# Editing a nanobody against a Pseudonocardia Mce-associated membrane protein

The target, an Mce-associated membrane protein from Pseudonocardia, was represented by this sequence: MYADFFRVSQDANAAPTARDWTAELRQLARGQALDAAVLDVQNYASLSARVDGRLGQAPAVDPAVPATNDKVSVLDCLDATGVRVLTADGRQLGDQANQSPRYRYRAEVVRDGDRWWVERAIPAPEEPC

The starting binder was a 125-residue nanobody: DVQLVESGGGLVNPGGSLRLSCAASGRTISDYVMGWFRQAPGKEREFVVAIFWSGSTSDAVSLEGRFTISRDNAKNTVYLQINSLRPEDTAVYYCASQDKSSILSITQLFANAYWGQGTLVTVSS

Computed backbone of the complex, before any changes:
Amino acid sequence: MYADFFRVSQDANAAPTARDWTAELRQLARGQALDAAVLDVQNYASLSARVDGRLGQAPAVDPAVPATNDKVSVLDCLDATGVRVLTADGRQLGDQANQSPRYRYRAEVVRDGDRWWVERAIPAPEEPC
Amino acid sequence: DVQLVESGGGLVNPGGSLRLSCAASGRTISDYVMGWFRQAPGKEREFVVAIFWSGSTSDAVSLEGRFTISRDNAKNTVYLQINSLRPEDTAVYYCASQDKSSILSITQLFANAYWGQGTLVTVSS
Repeated sequence: MYADFFRVSQDANAAPTARDWTAELRQLARGQALDAAVLDVQNYASLSARVDGRLGQAPAVDPAVPATNDKVSVLDCLDATGVRVLTADGRQLGDQANQSPRYRYRAEVVRDGDRWWVERAIPAPEEPC
Repeated sequence: DVQLVESGGGLVNPGGSLRLSCAASGRTISDYVMGWFRQAPGKEREFVVAIFWSGSTSDAVSLEGRFTISRDNAKNTVYLQINSLRPEDTAVYYCASQDKSSILSITQLFANAYWGQGTLVTVSS
């Protein structure tokens, strides 16, 4: 579930206007994670921009947070090396020179009935990894 | 100095409407993504609506259009119109601003936002 959410979020940010990404994200996420993913896609669409490149990942169950039958905490290390925000004409937006290219990312995956949902997904760019 | 000052909160009856204001200083709101969040007692802060620097808007998927954001650039003020108020809308409502350069750093929108102090809305049950 976490991997599918992250993949669809990246697909959405790579082509924000290609289709109704909210409908697809609603199958994988809810709460803060859903709202944040939808907001990001809509922000890139509002700028006529897209994300070029794919974030690297190293997800694991967060050992500092005990898992329960209904909740698993994920600790990830995202790698943004070579990932860019581009306009429709190919010009790069933003400046990432003062940021670590690899940083921590935390998610909570919760069970409700027979299904799992990504409920929270919080980047921690101040935590390099 | 950046300041976001919310106002317009109060006690309202179910089914009513309310307009909140967020007066900004130290930032020109048309250069930022502006948003409203809320925090009910004992709950985490949750997203309500945003207005992008382009003027386009986004609302939280779960809130289904009862919340409308607008802005008046001349007054440097953002508004939240809340319609068909329900007891579960009782919360402290916060105005937030997020600068474009931070968004373009491939981090989550509002992750490093500046926040106002909030205004309390109470809907009687």

In the starting complex, the binder's F47 (framework), F52 (CDR2), L109 and F110 (both CDR3) gathered around L39 on a target helix. Binder S58 hydrogen-bonded to target Q42, and framework E44 formed a salt bridge with target R120.

All structures and effects described here are computed predictions, unverified by experiment. Numbering is sequential along each chain, and residues are the binder's unless assigned to the target. Each mutant was compared with the parent sequence, the best design at that point.

## S to V at position 56 and L to Y at position 109

Carrying both edits, the binder was predicted to bind far worse than the parent sequence. L109 had lain against target L39 and N43, while S56 in CDR2 only grazed target S46. No reliable complex emerged. Tyrosine may have crowded the helix, but the edits were not tested separately.

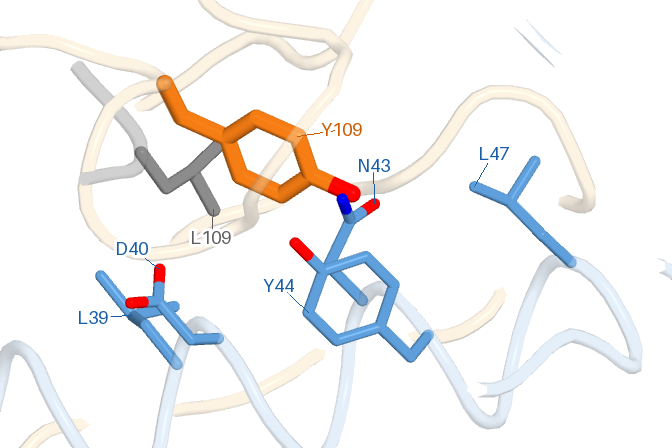
L to Y at position 109 on the parent's pose (old side chain gray, new orange), with target L39, D40 and N43 in blue. The close-ups each come from a single predicted structure, whose polar contacts are dashed; the text goes by what most predictions agree on, which may be fewer bonds.

## L to V at position 104

This CDR3 edit made no appreciable difference to predicted complex formation, and leucine stayed. Leucine had touched target G94 and valine touched target Q99, apparently an even exchange of loop contacts.

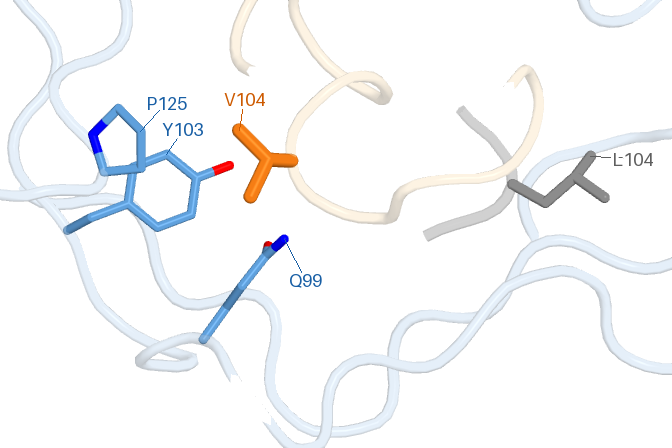
L to V at position 104, with target Q99, Y103 and P125.

## I to V at position 106 and F to W at position 110

This double mutant was predicted to bind less avidly than the parent sequence. Residue 106 in CDR3 traded hydrophobic target V83 for charged D40, and tryptophan scarcely reached target L39, where phenylalanine had rested. Either loss of nonpolar packing could have contributed.

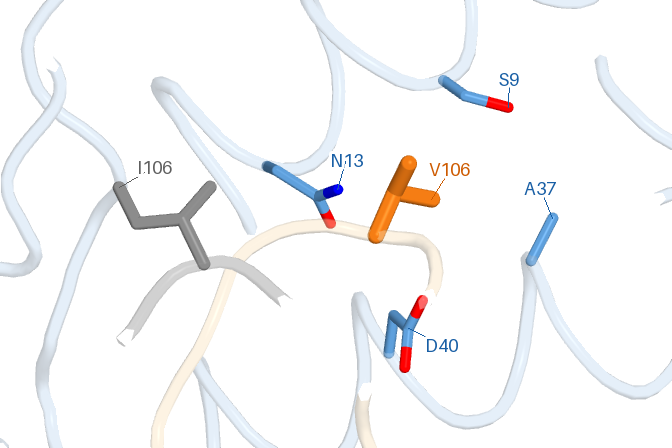
I to V at position 106, with target S9, N13, A37 and D40.

## W to V at position 53

As a variant of the parent sequence, this mutant was a stronger predicted binder and was carried forward. The CDR2 tryptophan had leaned on target L47, whereas valine found no lasting partner, so the contacts did not explain the gain.

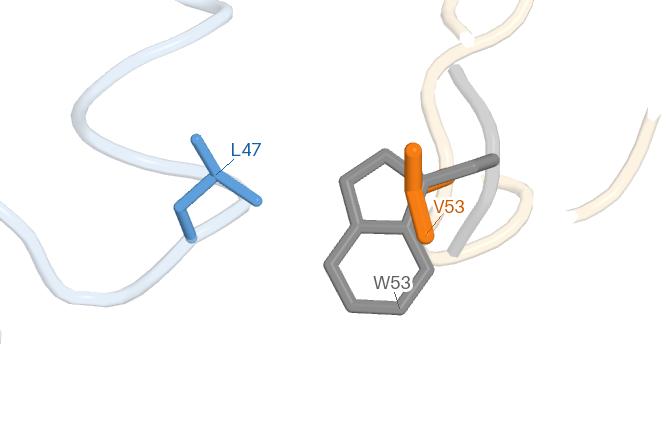
W to V at position 53, with target L47.

## Q to L at position 108

With this edit, the modelled binder may well have bound less avidly. Glutamine in CDR3 had hydrogen-bonded to the backbone of target A121, which a leucine side chain cannot do. Leucine lay against target P123 and P125, the binder shifted, and L109 lost its backbone hydrogen bond to target D40. New packing apparently failed to repay these polar losses.

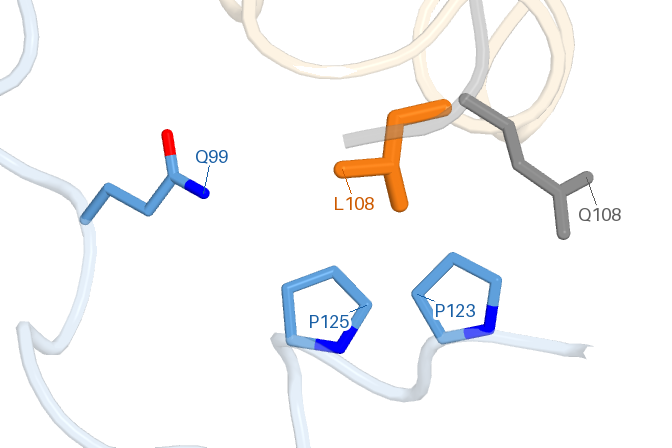
Q to L at position 108, with target Q99, P123 and P125.

## F to Y at position 52 and T to D at position 107

Carrying these edits, the binder was expected to bind far worse. Tyrosine kept phenylalanine's contacts with target Q42, N43 and S46 but lost target L39, and the S58 hydrogen bond disappeared. T107 in CDR3 had brushed target D40, whereas aspartate met target P123. Disturbed helix packing and repulsion between acids were both plausible causes.

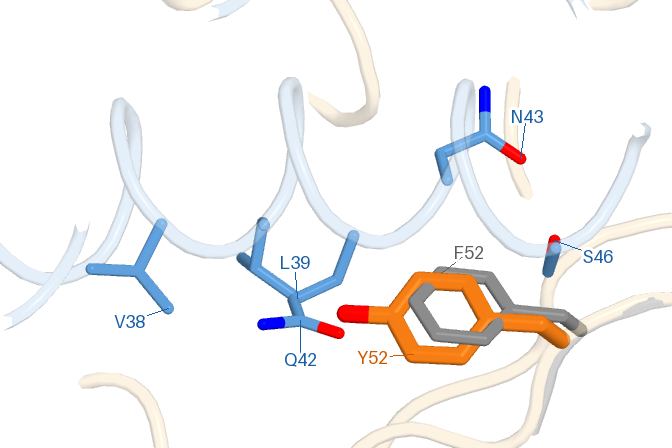
F to Y at position 52, with target L39, Q42, N43 and S46.

## L to V at position 104, alongside V53

The computed consequence for complex formation was a gain, and the edit joined the parent sequence. Leucine had lacked a stable contact in this background, while valine nestled against target Y103, P123 and P125, whose rings suit a compact nonpolar group. The same edit had been neutral alongside W53, suggesting that its value depended on context.

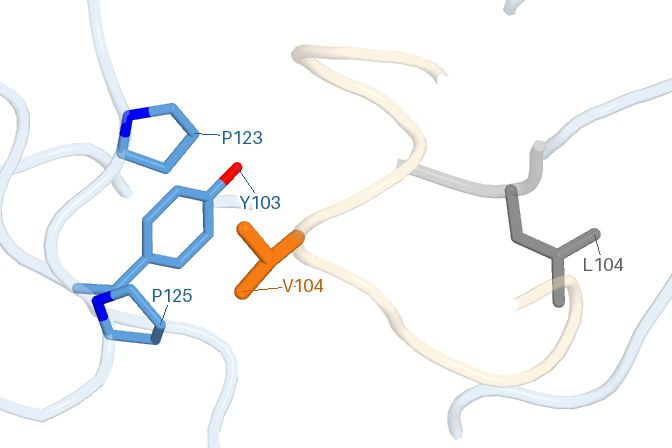
L to V at position 104, with target Y103, P123 and P125.

## K to V at position 100

This mutant was expected to bind less avidly than the parent sequence, which now held V53 and V104. The CDR3 lysine had had no regular partner. Valine reached target L47, but T107 lost its packing against target Y103, perhaps because the loop rearranged.

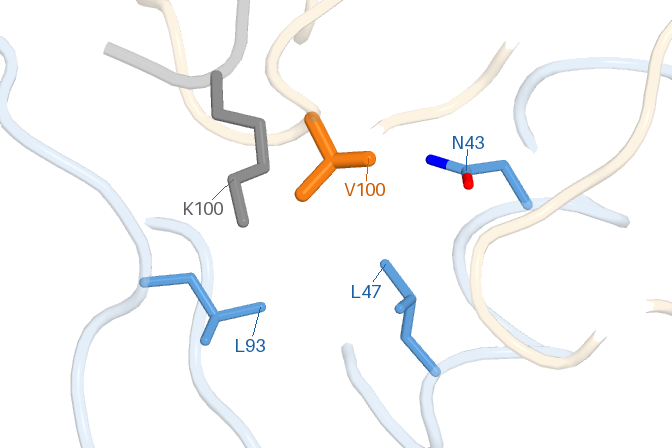
K to V at position 100, with target N43, L47 and L93.

## S to N at position 58

This CDR2 variant was a weaker predicted binder than the parent sequence. Asparagine preserved serine's hydrogen bond to target Q42 and added packing against target L39 and Q42. These contacts left the decline unexplained.

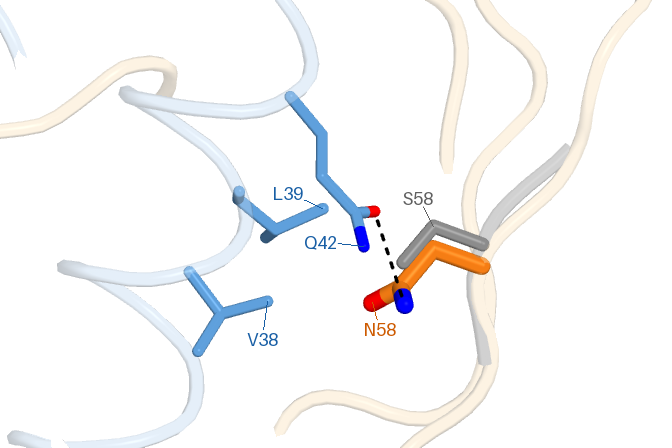
S to N at position 58, with target V38, L39 and Q42.

## V to F at position 104

With phenylalanine here, the modelled binder may well have bound less avidly. Residue 104 left target Y103, P123 and P125 for target L93 and G94. New backbone hydrogen bonds, from F104 to target Q96 and from S105 to target Y44, seemingly did not compensate for valine's fit.

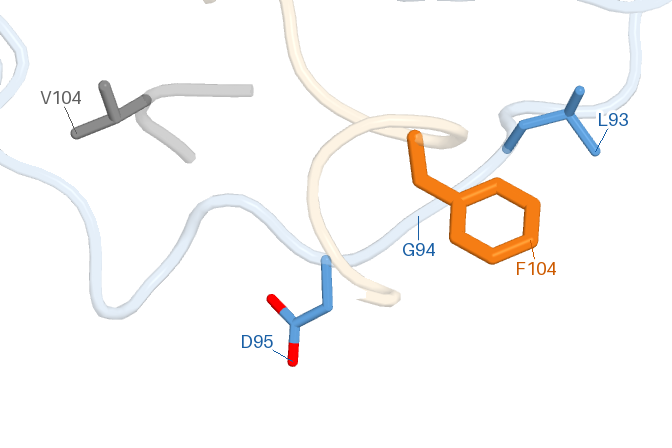
V to F at position 104, with target L93, G94 and D95.

## V to F at position 104 and F to L at position 110

Carrying this pair, the binder was predicted to bind far worse. It could not be placed with confidence, whereas V104 had met target Y103, P123 and P125, and F110 target L39. Since F104 alone had cost less, losing the aromatic ring at 110 probably added to the damage.

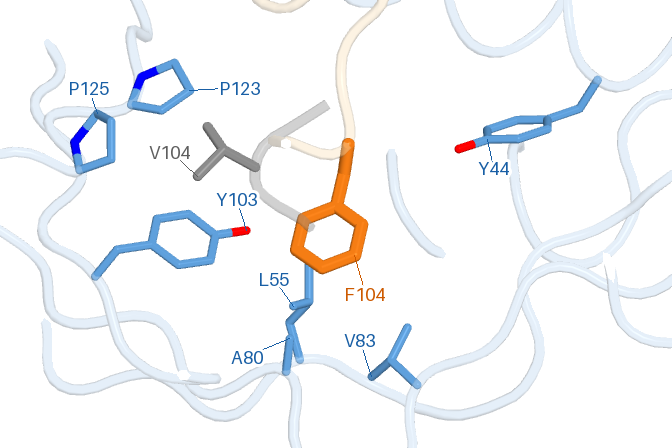
V to F at position 104 on the parent's pose, with target Y103, P123 and P125.

## F to S at position 52

The computed consequence of this edit was a large loss in complex formation, with no dependable binding arrangement. Phenylalanine had spanned target L39, Q42, N43 and S46, a stretch of helix that small, polar serine presumably could not cover.

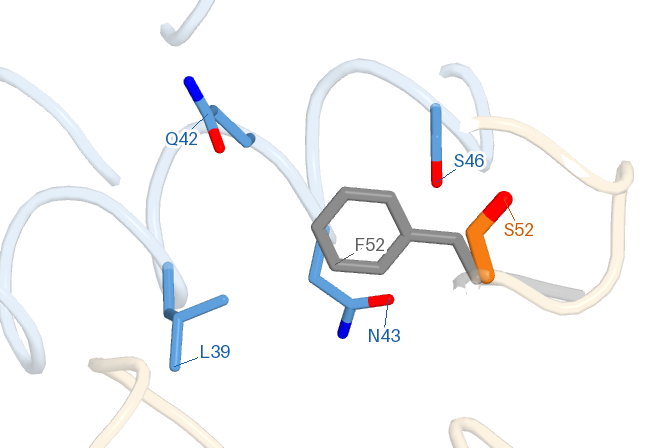
F to S at position 52 on the parent's pose, with target L39, Q42, N43 and S46.

## A to V at position 50 and F to W at position 52

This mutant was predicted to bind far less avidly, and its placement was uncertain. A50 in CDR2 had just reached target L39, which F52 also touched. Enlarging both may have overfilled the space against the helix.

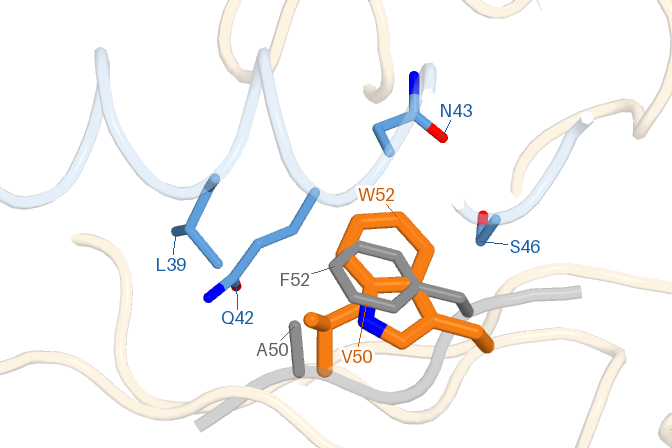
A to V at position 50 and F to W at position 52, with target L39, Q42, N43 and S46.

## F to N at position 52 and Q to W at position 108

This variant was a far weaker predicted binder and yielded no trustworthy complex. It lacked both the ring that had covered the helix and the glutamine that had hydrogen-bonded to target Q32 and A121. Given the serine result, losing F52 might have sufficed, so tryptophan's effect remained unknown.

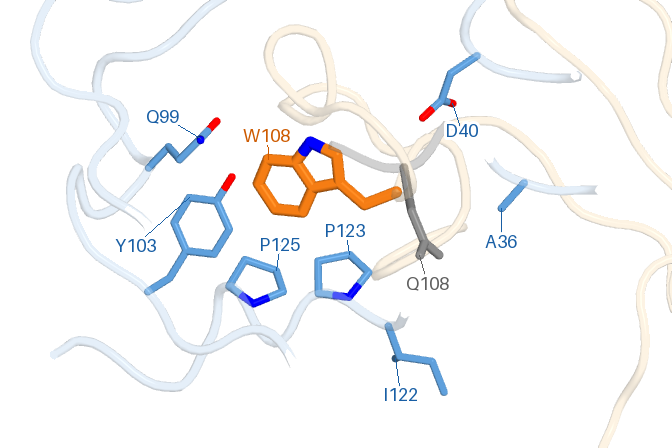
Q to W at position 108, with target A36, D40 and P123.

## F to R at position 52 and I to L at position 103

With these edits, the modelled binder may well have bound far less avidly. Arginine hydrogen-bonded to target S46 but, like tyrosine, gave up target L39. In CDR3, leucine retained target Q96 and a backbone hydrogen bond to target Q99, but lost isoleucine's packing with target A80, Q99 and P101. T107 also stopped packing against target Y103. Either edit could have been responsible.

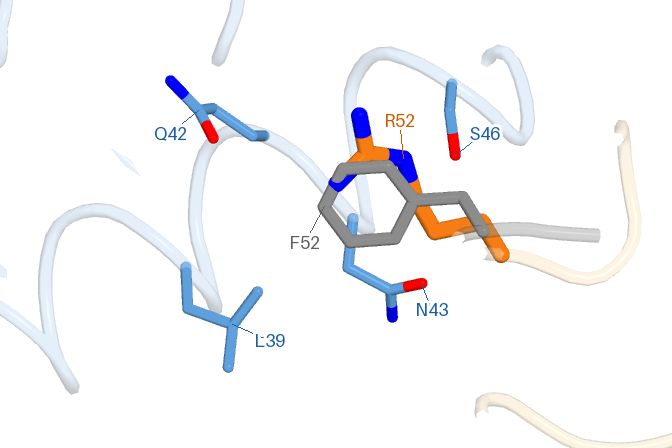
F to R at position 52, with target L39, Q42, N43 and S46.

## T to H at position 107 and Q to Y at position 108

Carrying both edits, the binder was predicted to bind better and became the parent sequence. Threonine had engaged target L55 and Y103. In a shifted pose, histidine sat against target F5, A36 and A37, hydrogen-bonded to target S9 and Y105, and bonded through its backbone to target D40. Tyrosine gave up glutamine's hydrogen bonds and rested on target P123 and P125.

Meanwhile, I106 left target V51 and V83 for target F6, and L109 lost its bond to target D40. A ring able both to pack and to hydrogen-bond plausibly suited this partly polar site, although neither edit was made alone.

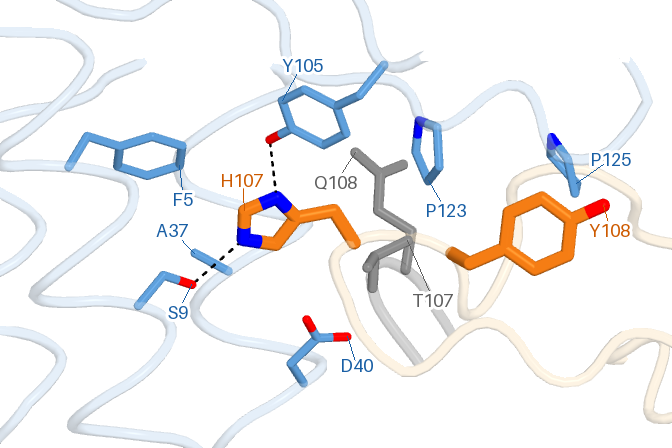
T to H at position 107 and Q to Y at position 108, with target F5, S9, Y105, P123 and P125.

## S to H at position 56 and H to W at position 107

The predicted consequence for complex formation was a loss. Residue 56 gave up its faint contact with target S46. Tryptophan lay against target F6, S9, Q10 and L55 without the hydrogen bonds of H107. Their absence was a plausible cause, even though L109 regained its bond to target D40.

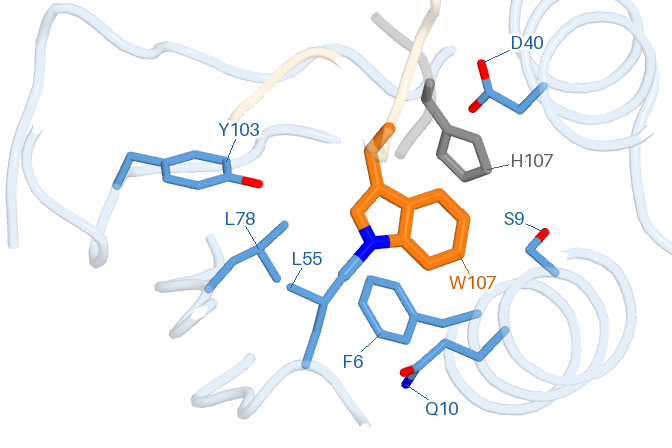
H to W at position 107, with target F6, S9, Q10 and L55.

## Y to H at position 108

This mutant was expected to bind about as well as the parent sequence, and tyrosine stayed. Histidine only skimmed target D40 and P123. New contacts from I106, H107 and A111 to target S9, A121 and P123, respectively, may have offset the lost proline packing.

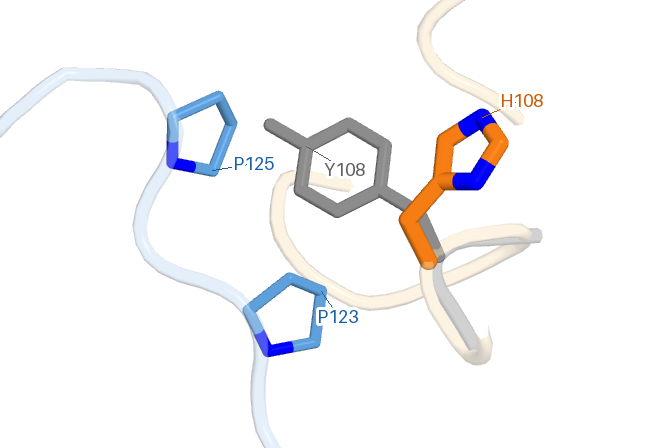
Y to H at position 108, with target P123 and P125.

## The final design and what the target favored

The best design combined W to V at position 53, L to V at position 104, T to H at position 107 and Q to Y at position 108. It was predicted to bind far better than the starting binder, through a confidently modelled interface.

Its sequence was: DVQLVESGGGLVNPGGSLRLSCAASGRTISDYVMGWFRQAPGKEREFVVAIFVSGSTSDAVSLEGRFTISRDNAKNTVYLQINSLRPEDTAVYYCASQDKSSIVSIHYLFANAYWGQGTLVTVSS

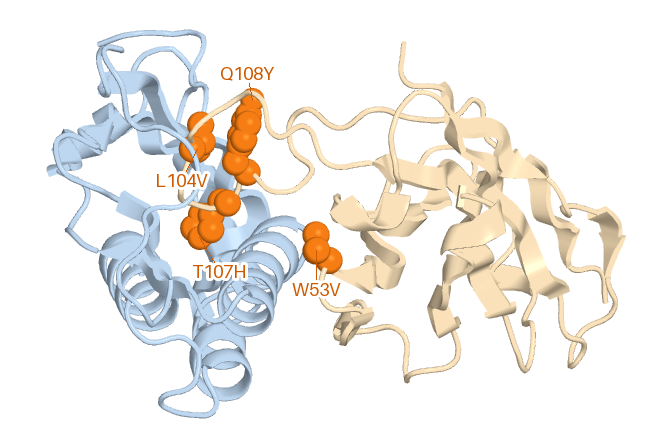
The final complex, with the target pale blue, the binder pale orange and the changed side chains as orange spheres.

The predictions favored a hydrophobic cluster of F47, F52, L109 and F110 around target L39, flanked by the S58 hydrogen bond and the E44 salt bridge. In CDR3, they favored compact valine at 104 against target Y103, P123 and P125, and hydrogen-bonding histidine at 107, paired with tyrosine or histidine at 108. Valine was preferred to tryptophan at 53.

Every mutant that replaced F52 fared far worse, although only serine was tested alone. The predictions also disfavored valine at 100, asparagine at 58, phenylalanine at 104 and leucine at 108, each of which made new contacts yet lowered the expected affinity.